# Editing an antibody Fv against a Bacillota acylphosphatase

The starting design is a 228-residue antibody Fv with no reliably predicted placement on its target, an acylphosphatase from Bacillota. All structures and binding effects described here come from computation rather than experiment.

Target sequence: MKRYNMIFKGRVQGVGFRYKSYLLANELGLTGDVNNLYDGDVELNIQGDREKIDLFLEKLAMDRFIRIDDIEIKEKELINNEEKFKLS

Starting design: VH: QVQLQESGAGLVKPSETLSLTCGVAGGAFTIFSYSWIRQPPGKGLEWIGEIDSGGSTNYNPSLKSRVTISVDTSKSQFSLKLSSVTAADTAVYYCARAPAGKFGPSPLAYWGQGTLVTVSS VL: DIQMTQSPSILSASVGDRVTITCRASQSISDGLAWYQQKPGKAPTLVIYDASSLASGVPSRFSGTESGTEFTLTISSLQPDDFATYYCQQYYSYPLTFGQGTKLEIK

Predicted complex (target, then binder):
Amino acid sequence: MKRYNMIFKGRVQGVGFRYKSYLLANELGLTGDVNNLYDGDVELNIQGDREKIDLFLEKLAMDRFIRIDDIEIKEKELINNEEKFKLS
Amino acid sequence: QVQLQESGAGLVKPSETLSLTCGVAGGAFTIFSYSWIRQPPGKGLEWIGEIDSGGSTNYNPSLKSRVTISVDTSKSQFSLKLSSVTAADTAVYYCARAPAGKFGPSPLAYWGQGTLVTVSS
Amino acid sequence: DIQMTQSPSILSASVGDRVTITCRASQSISDGLAWYQQKPGKAPTLVIYDASSLASGVPSRFSGTESGTEFTLTISSLQPDDFATYYCQQYYSYPLTFGQGTKLEIK
Repeated sequence: MKRYNMIFKGRVQGVGFRYKSYLLANELGLTGDVNNLYDGDVELNIQGDREKIDLFLEKLAMDRFIRIDDIEIKEKELINNEEKFKLS
Repeated sequence: QVQLQESGAGLVKPSETLSLTCGVAGGAFTIFSYSWIRQPPGKGLEWIGEIDSGGSTNYNPSLKSRVTISVDTSKSQFSLKLSSVTAADTAVYYCARAPAGKFGPSPLAYWGQGTLVTVSS
Repeated sequence: DIQMTQSPSILSASVGDRVTITCRASQSISDGLAWYQQKPGKAPTLVIYDASSLASGVPSRFSGTESGTEFTLTISSLQPDDFATYYCQQYYSYPLTFGQGTKLEIK
């Protein structure tokens, strides 16, 4: 079990990023949330099995309209009792 | 912020193999494509080749017979081997990262600082 | 291979000048062109991608345009930080190819 804060940079707003993240994360049993930032970036918190988090990123990058220029990643402490991935 | 750093021997003898590693820190590794570029002292830039997250490569035809690019996802590293070097292979070697989510070639937004490799007897 | 021919090789200018650097592709590359800035002893940095889009953090005095196979980088009011060597690069098809560079020097 790992938890990460991720800041996605690139063409990541207005391309369905948050909705696609929500669907994919819950399908993979990952928990967390996703938010648009005012500077055009997307902030994502994600918790779960490391292999599933890697798969989440790979599948998200397969999207035709999302372009990820960079991801700033920080490992965070686990949150107890987080049950789902939320759209915020 | 993502950081790319080249490492390897700065001096290589003629006919030997130049070997460099690029370490990637501060960001996700597996969804991006990575390139090697070189620049002879006082000259322009030459693209050597790239490797994607699945290990698929594209090489400059001018170097293809001598170039191997490989990836080690467990170490967040990719590497360059250039065989049978001559003085003409003396250059600053850069690693760089392309954005994820595009099909085909992409611009290079993040570069390492470069490392000089000298081919000398 | 797509050849990128860059001109001029050297451009002398003063702070405040409007400068233009040109890059011509040997065939159509659509908008698959980037411009890089390189200062001595440093790696290149991305300035323009997709022919006309500013890279993150690049001042708005930089702009790129295209007409057919001719691509232009313009700096509208040259600043001291802009003296560097500039390279164009096509990424429409493999192999990726660069122009020979334009050195922008202080007059």

Binder residues are marked heavy or light, and numbering runs sequentially along each chain, not by an antibody scheme. Each mutant is made from, and compared with, the best design so far, called the incumbent.

## 1. Heavy F32→K

Heavy F32→K, compared with the starting design, is predicted to reduce affinity for the target. The edit replaces an aromatic ring in CDR-H1 with a flexible, positively charged side chain. Neither design can be placed on the target with confidence, so contacts cannot explain the loss. The starting design remains the incumbent.

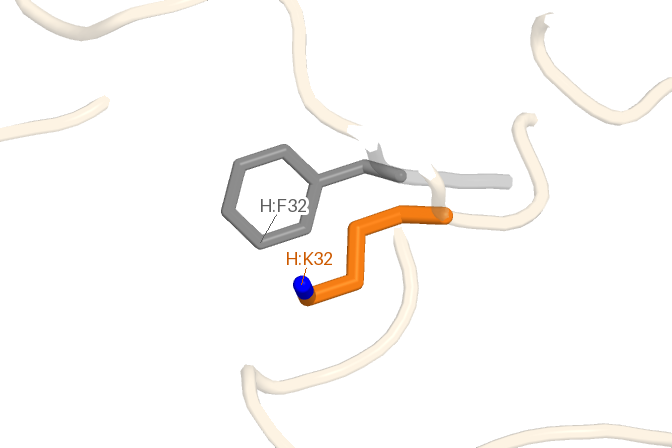
Heavy F32→K, with the old binder laid onto the new pose and no target residue near enough to draw; close-ups show old side chains gray, new ones orange and target residues blue. These views use one predicted model apiece and draw its polar contacts as dashes; the discussion ignores those that don't recur across predictions.

## 2. Heavy T30→I/F103→N

With heavy T30→I/F103→N installed, the Fv is expected to be a superior binder. A defined pose emerges, in which heavy I30 of CDR-H1 rests against D54 and L57 on a target helix. Heavy N103, in CDR-H3, makes no consistent contact. Isoleucine plausibly suits the target's leucine better than polar threonine does, but neither edit is tested alone, so the credit is joint. Both are carried forward.

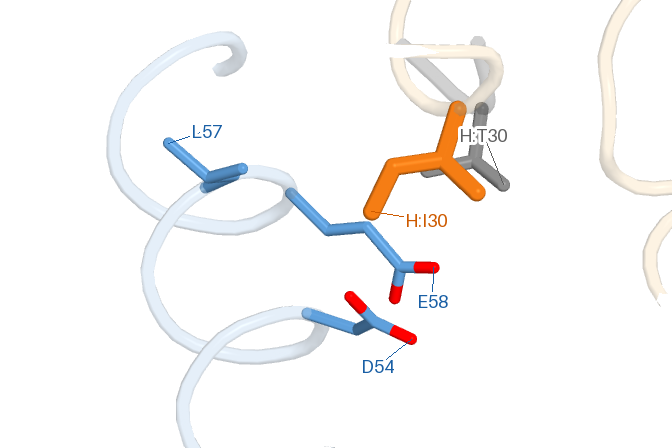
Heavy T30→I with target D54, L57 and E58.

## 3. Heavy I30→K/I31→F

Under heavy I30→K/I31→F, predicted affinity holds about steady. Heavy K30 exchanges packing against target D54 and L57 for a salt bridge to D54. Heavy F31 still meets target L57 and E58, but not A61 and I68, which the isoleucine also reaches.

Contacts shift elsewhere too. Heavy F32 leaves target I68, and heavy P99 leaves target D69. Meanwhile heavy A100 settles against target I68, and heavy K102 hydrogen-bonds to the target backbone at A61 and D63. Gains and losses may roughly cancel. Neither edit is kept.

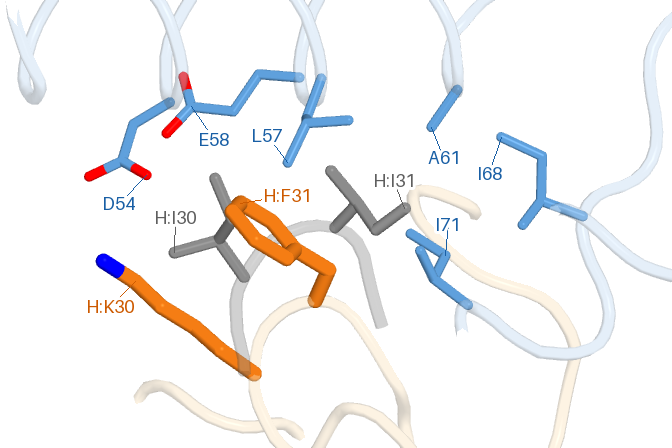
Heavy I30→K/I31→F with target D54, L57, E58, A61, I68 and I71.

## 4. Heavy I30→N/light Y49→Q

The heavy I30→N/light Y49→Q mutant is modelled to bind about as tightly as the incumbent. Heavy N30 gives up the packing against target D54 and L57 and only grazes E58, while heavy I31 loses target I68. In the framework, light Y49 brushes target R67, and the glutamine is similarly marginal beside R67 and D69. The contacts do not explain why the lost packing costs so little. The incumbent stands.

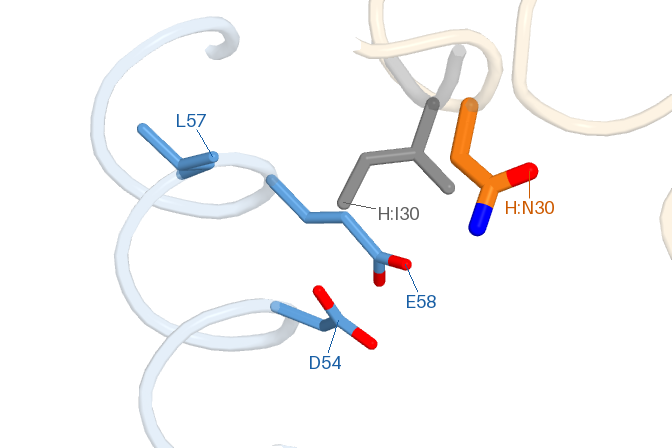
Heavy I30→N with target D54, L57 and E58.

## 5. Heavy A109→L

Heavy A109→L, compared with the incumbent, is predicted to enhance affinity greatly. Alanine at this CDR-H3 position has no stable contact, whereas leucine reaches D69 on a target strand. Heavy P99 loses its own contact with that aspartate in this model. The longer nonpolar side chain probably fills space that alanine leaves open, since even a charged residue offers carbon atoms to pack against. The edit is retained.

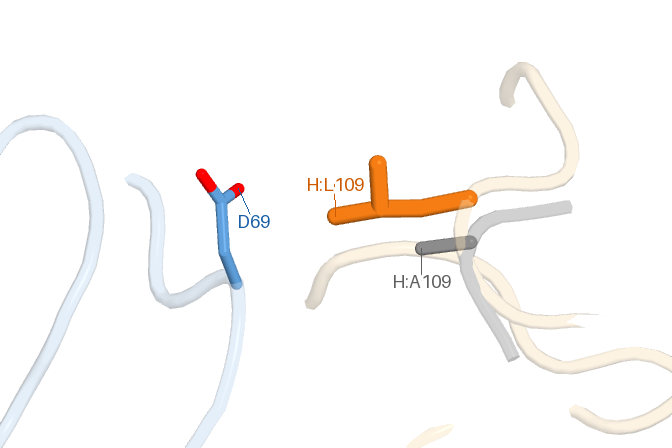
Heavy A109→L with target D69.

## 6. Light Y49→E

With light Y49→E installed, the Fv is computed to be a better binder. The framework tyrosine only skims target R67, while glutamate forms a salt bridge with it. Charge pairing is the likely benefit, a reading consistent with mutant 4, where the similarly sized but neutral glutamine makes only glancing contact. Light E49 joins the incumbent.

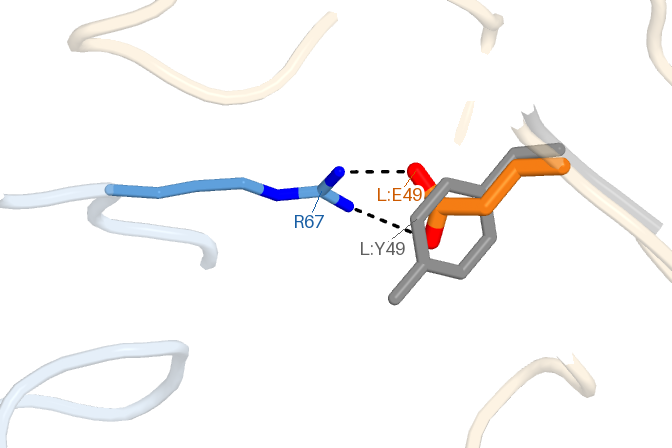
Light Y49→E with target R67.

## 7. Heavy G27→K

Under heavy G27→K, predicted affinity drops sharply. The CDR-H1 glycine lies just within reach of target D70 and I71. Lysine instead forms a salt bridge with target E75, and neighbouring heavy A28 loses its backbone hydrogen bond to target I71. Glycine may permit a loop shape or close approach that lysine cannot, at a cost the new charge pair does not repay. The glycine stays.

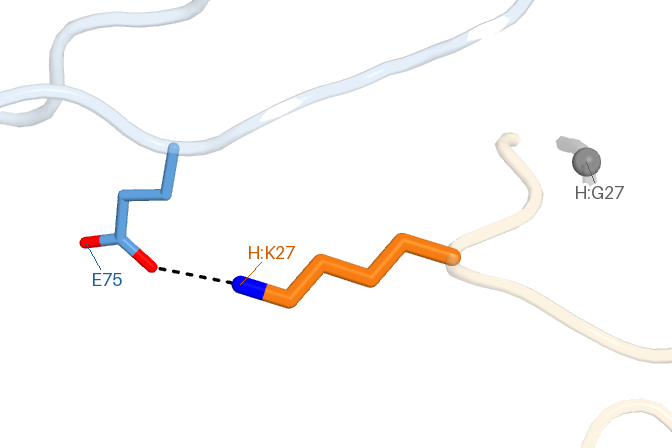
Heavy G27→K with target E75, the old binder laid onto the new pose.

## 8. Heavy I31→F

The heavy I31→F mutant is predicted to bind far less tightly than the incumbent. Isoleucine spans L57, E58 and A61 on the target helix and I68 on the strand, but phenylalanine keeps only L57 and E58. Heavy I30 also comes away from target D54 and L57, and the backbone of heavy V2 loses a hydrogen bond to target D70.

The ring seems to fit poorly between helix and strand, disturbing its neighbours. The same edit is tolerated in mutant 3, alongside heavy K30 and in an earlier background, so its cost appears to depend on context. It is not adopted.

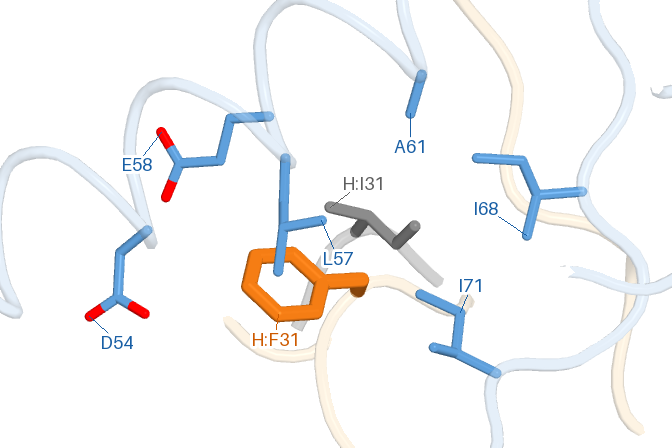
Heavy I31→F with target D54, L57, E58, A61, I68 and I71.

## 9. Heavy P99→H

Heavy P99→H, compared with the incumbent, is predicted to reduce affinity substantially. In the current incumbent, this CDR-H3 proline lies against both target R67 and D69. Histidine keeps the R67 contact and replaces the packing against D69 with a hydrogen bond. That exchange hardly accounts for so large a loss, and one possibility is that proline's rigid ring holds the loop in a useful shape. The edit is discarded.

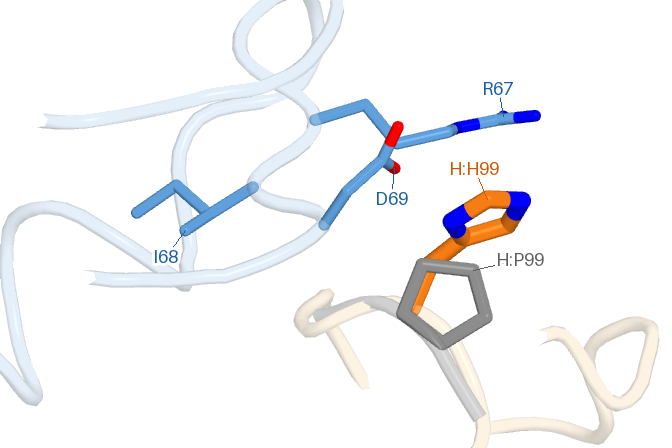
Heavy P99→H with target R67, I68 and D69.

## 10. Heavy P99→L

With heavy P99→L installed, the Fv is expected to be a far inferior binder. Where the proline sits against target R67 and D69, the leucine mutant has no dependable pose. Since polar and nonpolar replacements both fare badly, proline's compact shape or backbone constraint probably matters more than its hydrophobicity. Heavy P99 remains.

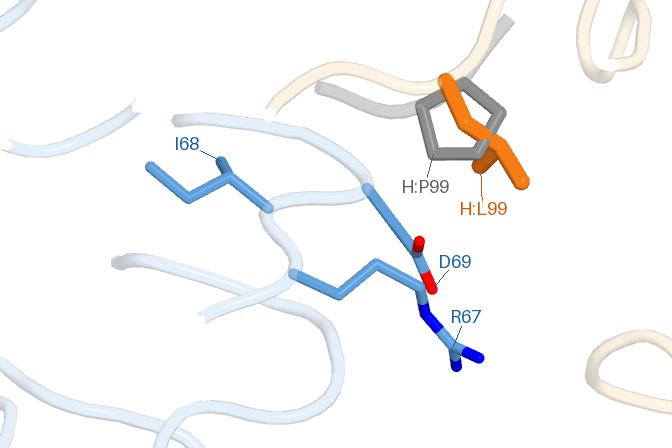
Heavy P99→L with target R67, I68 and D69.

## 11. Heavy F32→K/Y110→K

Under heavy F32→K/Y110→K, computed affinity falls steeply. In the incumbent, heavy F32 covers target I68, D69 and D70, and heavy Y110 of CDR-H3 leans on D70. With two lysines, the pose becomes uncertain. This stretch of strand, although acidic, appears better served at these positions by broad aromatic surfaces than by added positive charge. The loss cannot be divided between the edits, though heavy F32→K alone is unfavorable in mutant 1. Neither is kept.

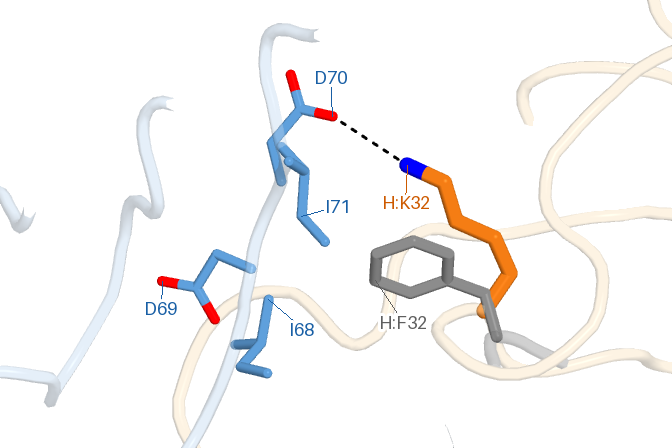
Heavy F32→K with target I68, D69, D70 and I71.

## 12. Heavy A28→I/G101→D

The heavy A28→I/G101→D mutant is modelled to bind more tightly than the incumbent. In CDR-H1, heavy A28 touches target I71 and shares a backbone hydrogen bond with it. Isoleucine lacks that bond but engages a wider hydrophobic patch, target L57, I71 and I73. In CDR-H3, heavy G101 only grazes target A61 and I66, whereas aspartate packs against R67, though without a salt bridge.

Heavy N103 also gains a hydrogen bond to the backbone of target R64, while heavy V2 loses its bond and packing with target D70. Greater nonpolar burial and closer CDR-H3 contact could both contribute, and their effects are not separated. Both edits are carried forward.

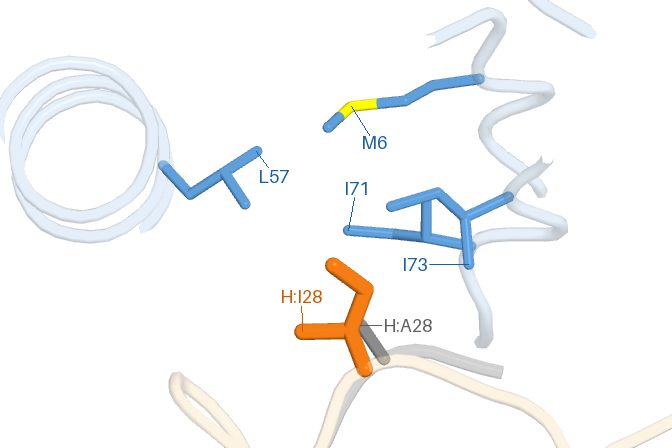
Heavy A28→I with target M6, L57, I71 and I73.

## 13. Heavy N103→D

Heavy N103→D, compared with the incumbent, is predicted to leave affinity roughly unchanged. Asparagine hydrogen-bonds to the backbone of target R64. Aspartate, which lacks the amide donor, merely brushes that residue and forms no salt bridge with it. The hydrogen bond therefore seems to add little, unless a weak attraction to the arginine offsets its loss. The incumbent keeps heavy N103.

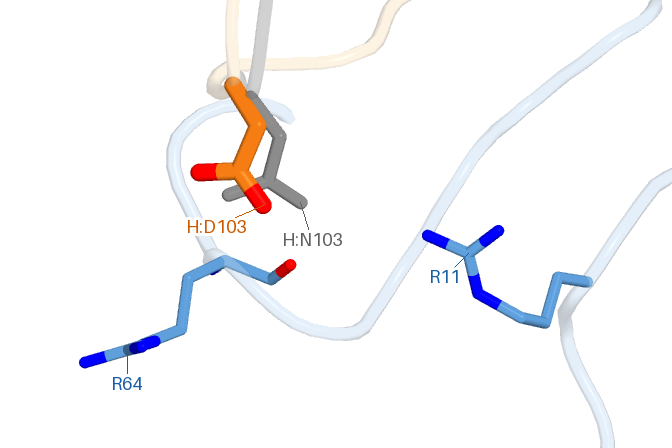
Heavy N103→D with target R11 and R64.

## 14. Heavy F32→N

With heavy F32→N installed, the Fv is predicted to be a much poorer binder. The ring lying across target I68, D69 and D70 is removed, and the complex can no longer be modelled with confidence. Asparagine is neutral, so charge alone is unlikely to explain the earlier results with lysine here. Loss of the large nonpolar ring is the common thread. Heavy F32 is retained.

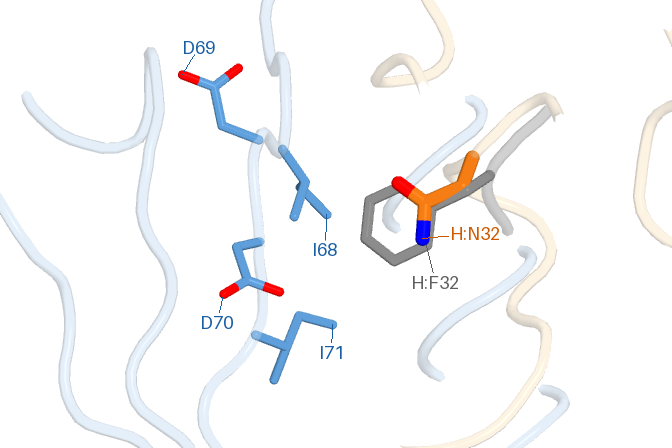
Heavy F32→N with target I68, D69, D70 and I71, the mutant laid onto the earlier design's pose.

## 15. Heavy L109→R

Under heavy L109→R, predicted affinity goes down. Arginine preserves leucine's packing against target D69 and adds a salt bridge to it, but also brings positive charge close to target R67. Light D50 gains a salt bridge with R67, while light E49 ends up near the like-charged D69. With opposite target charges so close together, the new repulsions may outweigh the new attractions. The leucine stays.

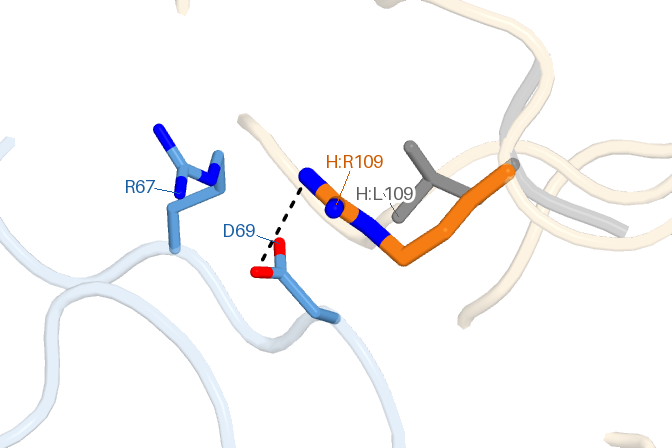
Heavy L109→R with target R67 and D69.

## The final design and what the target favors

The best design overall is mutant 12, which carries heavy A28→I/T30→I/G101→D/F103→N/A109→L and light Y49→E. It is predicted to bind far better than the starting design, through a confidently modelled interface.

Final design: VH: QVQLQESGAGLVKPSETLSLTCGVAGGIFIIFSYSWIRQPPGKGLEWIGEIDSGGSTNYNPSLKSRVTISVDTSKSQFSLKLSSVTAADTAVYYCARAPADKNGPSPLLYWGQGTLVTVSS VL: DIQMTQSPSILSASVGDRVTITCRASQSISDGLAWYQQKPGKAPTLVIEDASSLASGVPSRFSGTESGTEFTLTISSLQPDDFATYYCQQYYSYPLTFGQGTKLEIK

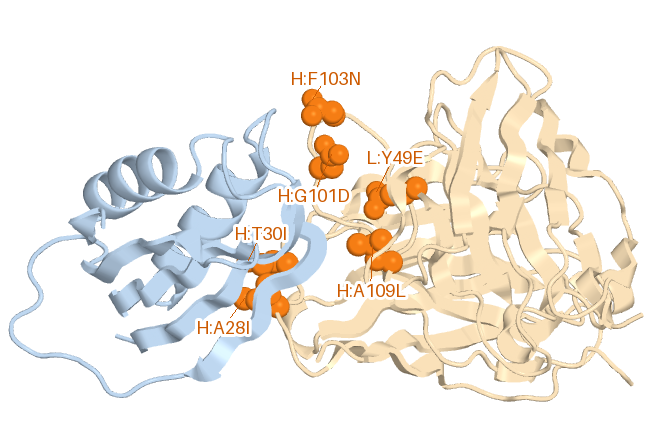
The whole final complex, with the target pale blue, the binder pale orange and side chains that differ from the start as orange spheres.

The predictions favor a nonpolar CDR-H1 covering the target's helix and adjacent strand. Heavy I28 meets target L57, I71 and I73, heavy I31 bridges the helix to target I68, and heavy F32 lays an aromatic ring along target I68 to D70. Heavy I30 adds helix contact, although polar residues are tolerated there in paired edits.

In CDR-H3, the models favor proline at heavy 99 and leucine at heavy 109, both against target D69. Heavy R97 bonds to the backbone of target D69 and pairs with D70, which heavy Y110 also contacts, while heavy A100 shares a backbone hydrogen bond with target I68. None of these three is tested alone. Target R67 is well matched by an acidic side chain at light 49, and heavy 103 accepts either asparagine or aspartate.

The predictions argue against lysine at heavy 27, phenylalanine as a lone edit at heavy 31, polar replacements for heavy F32, larger residues in place of heavy P99, and arginine at heavy 109. On this surface, a new salt bridge is expected to help only if it preserves the surrounding fit and keeps like charges apart.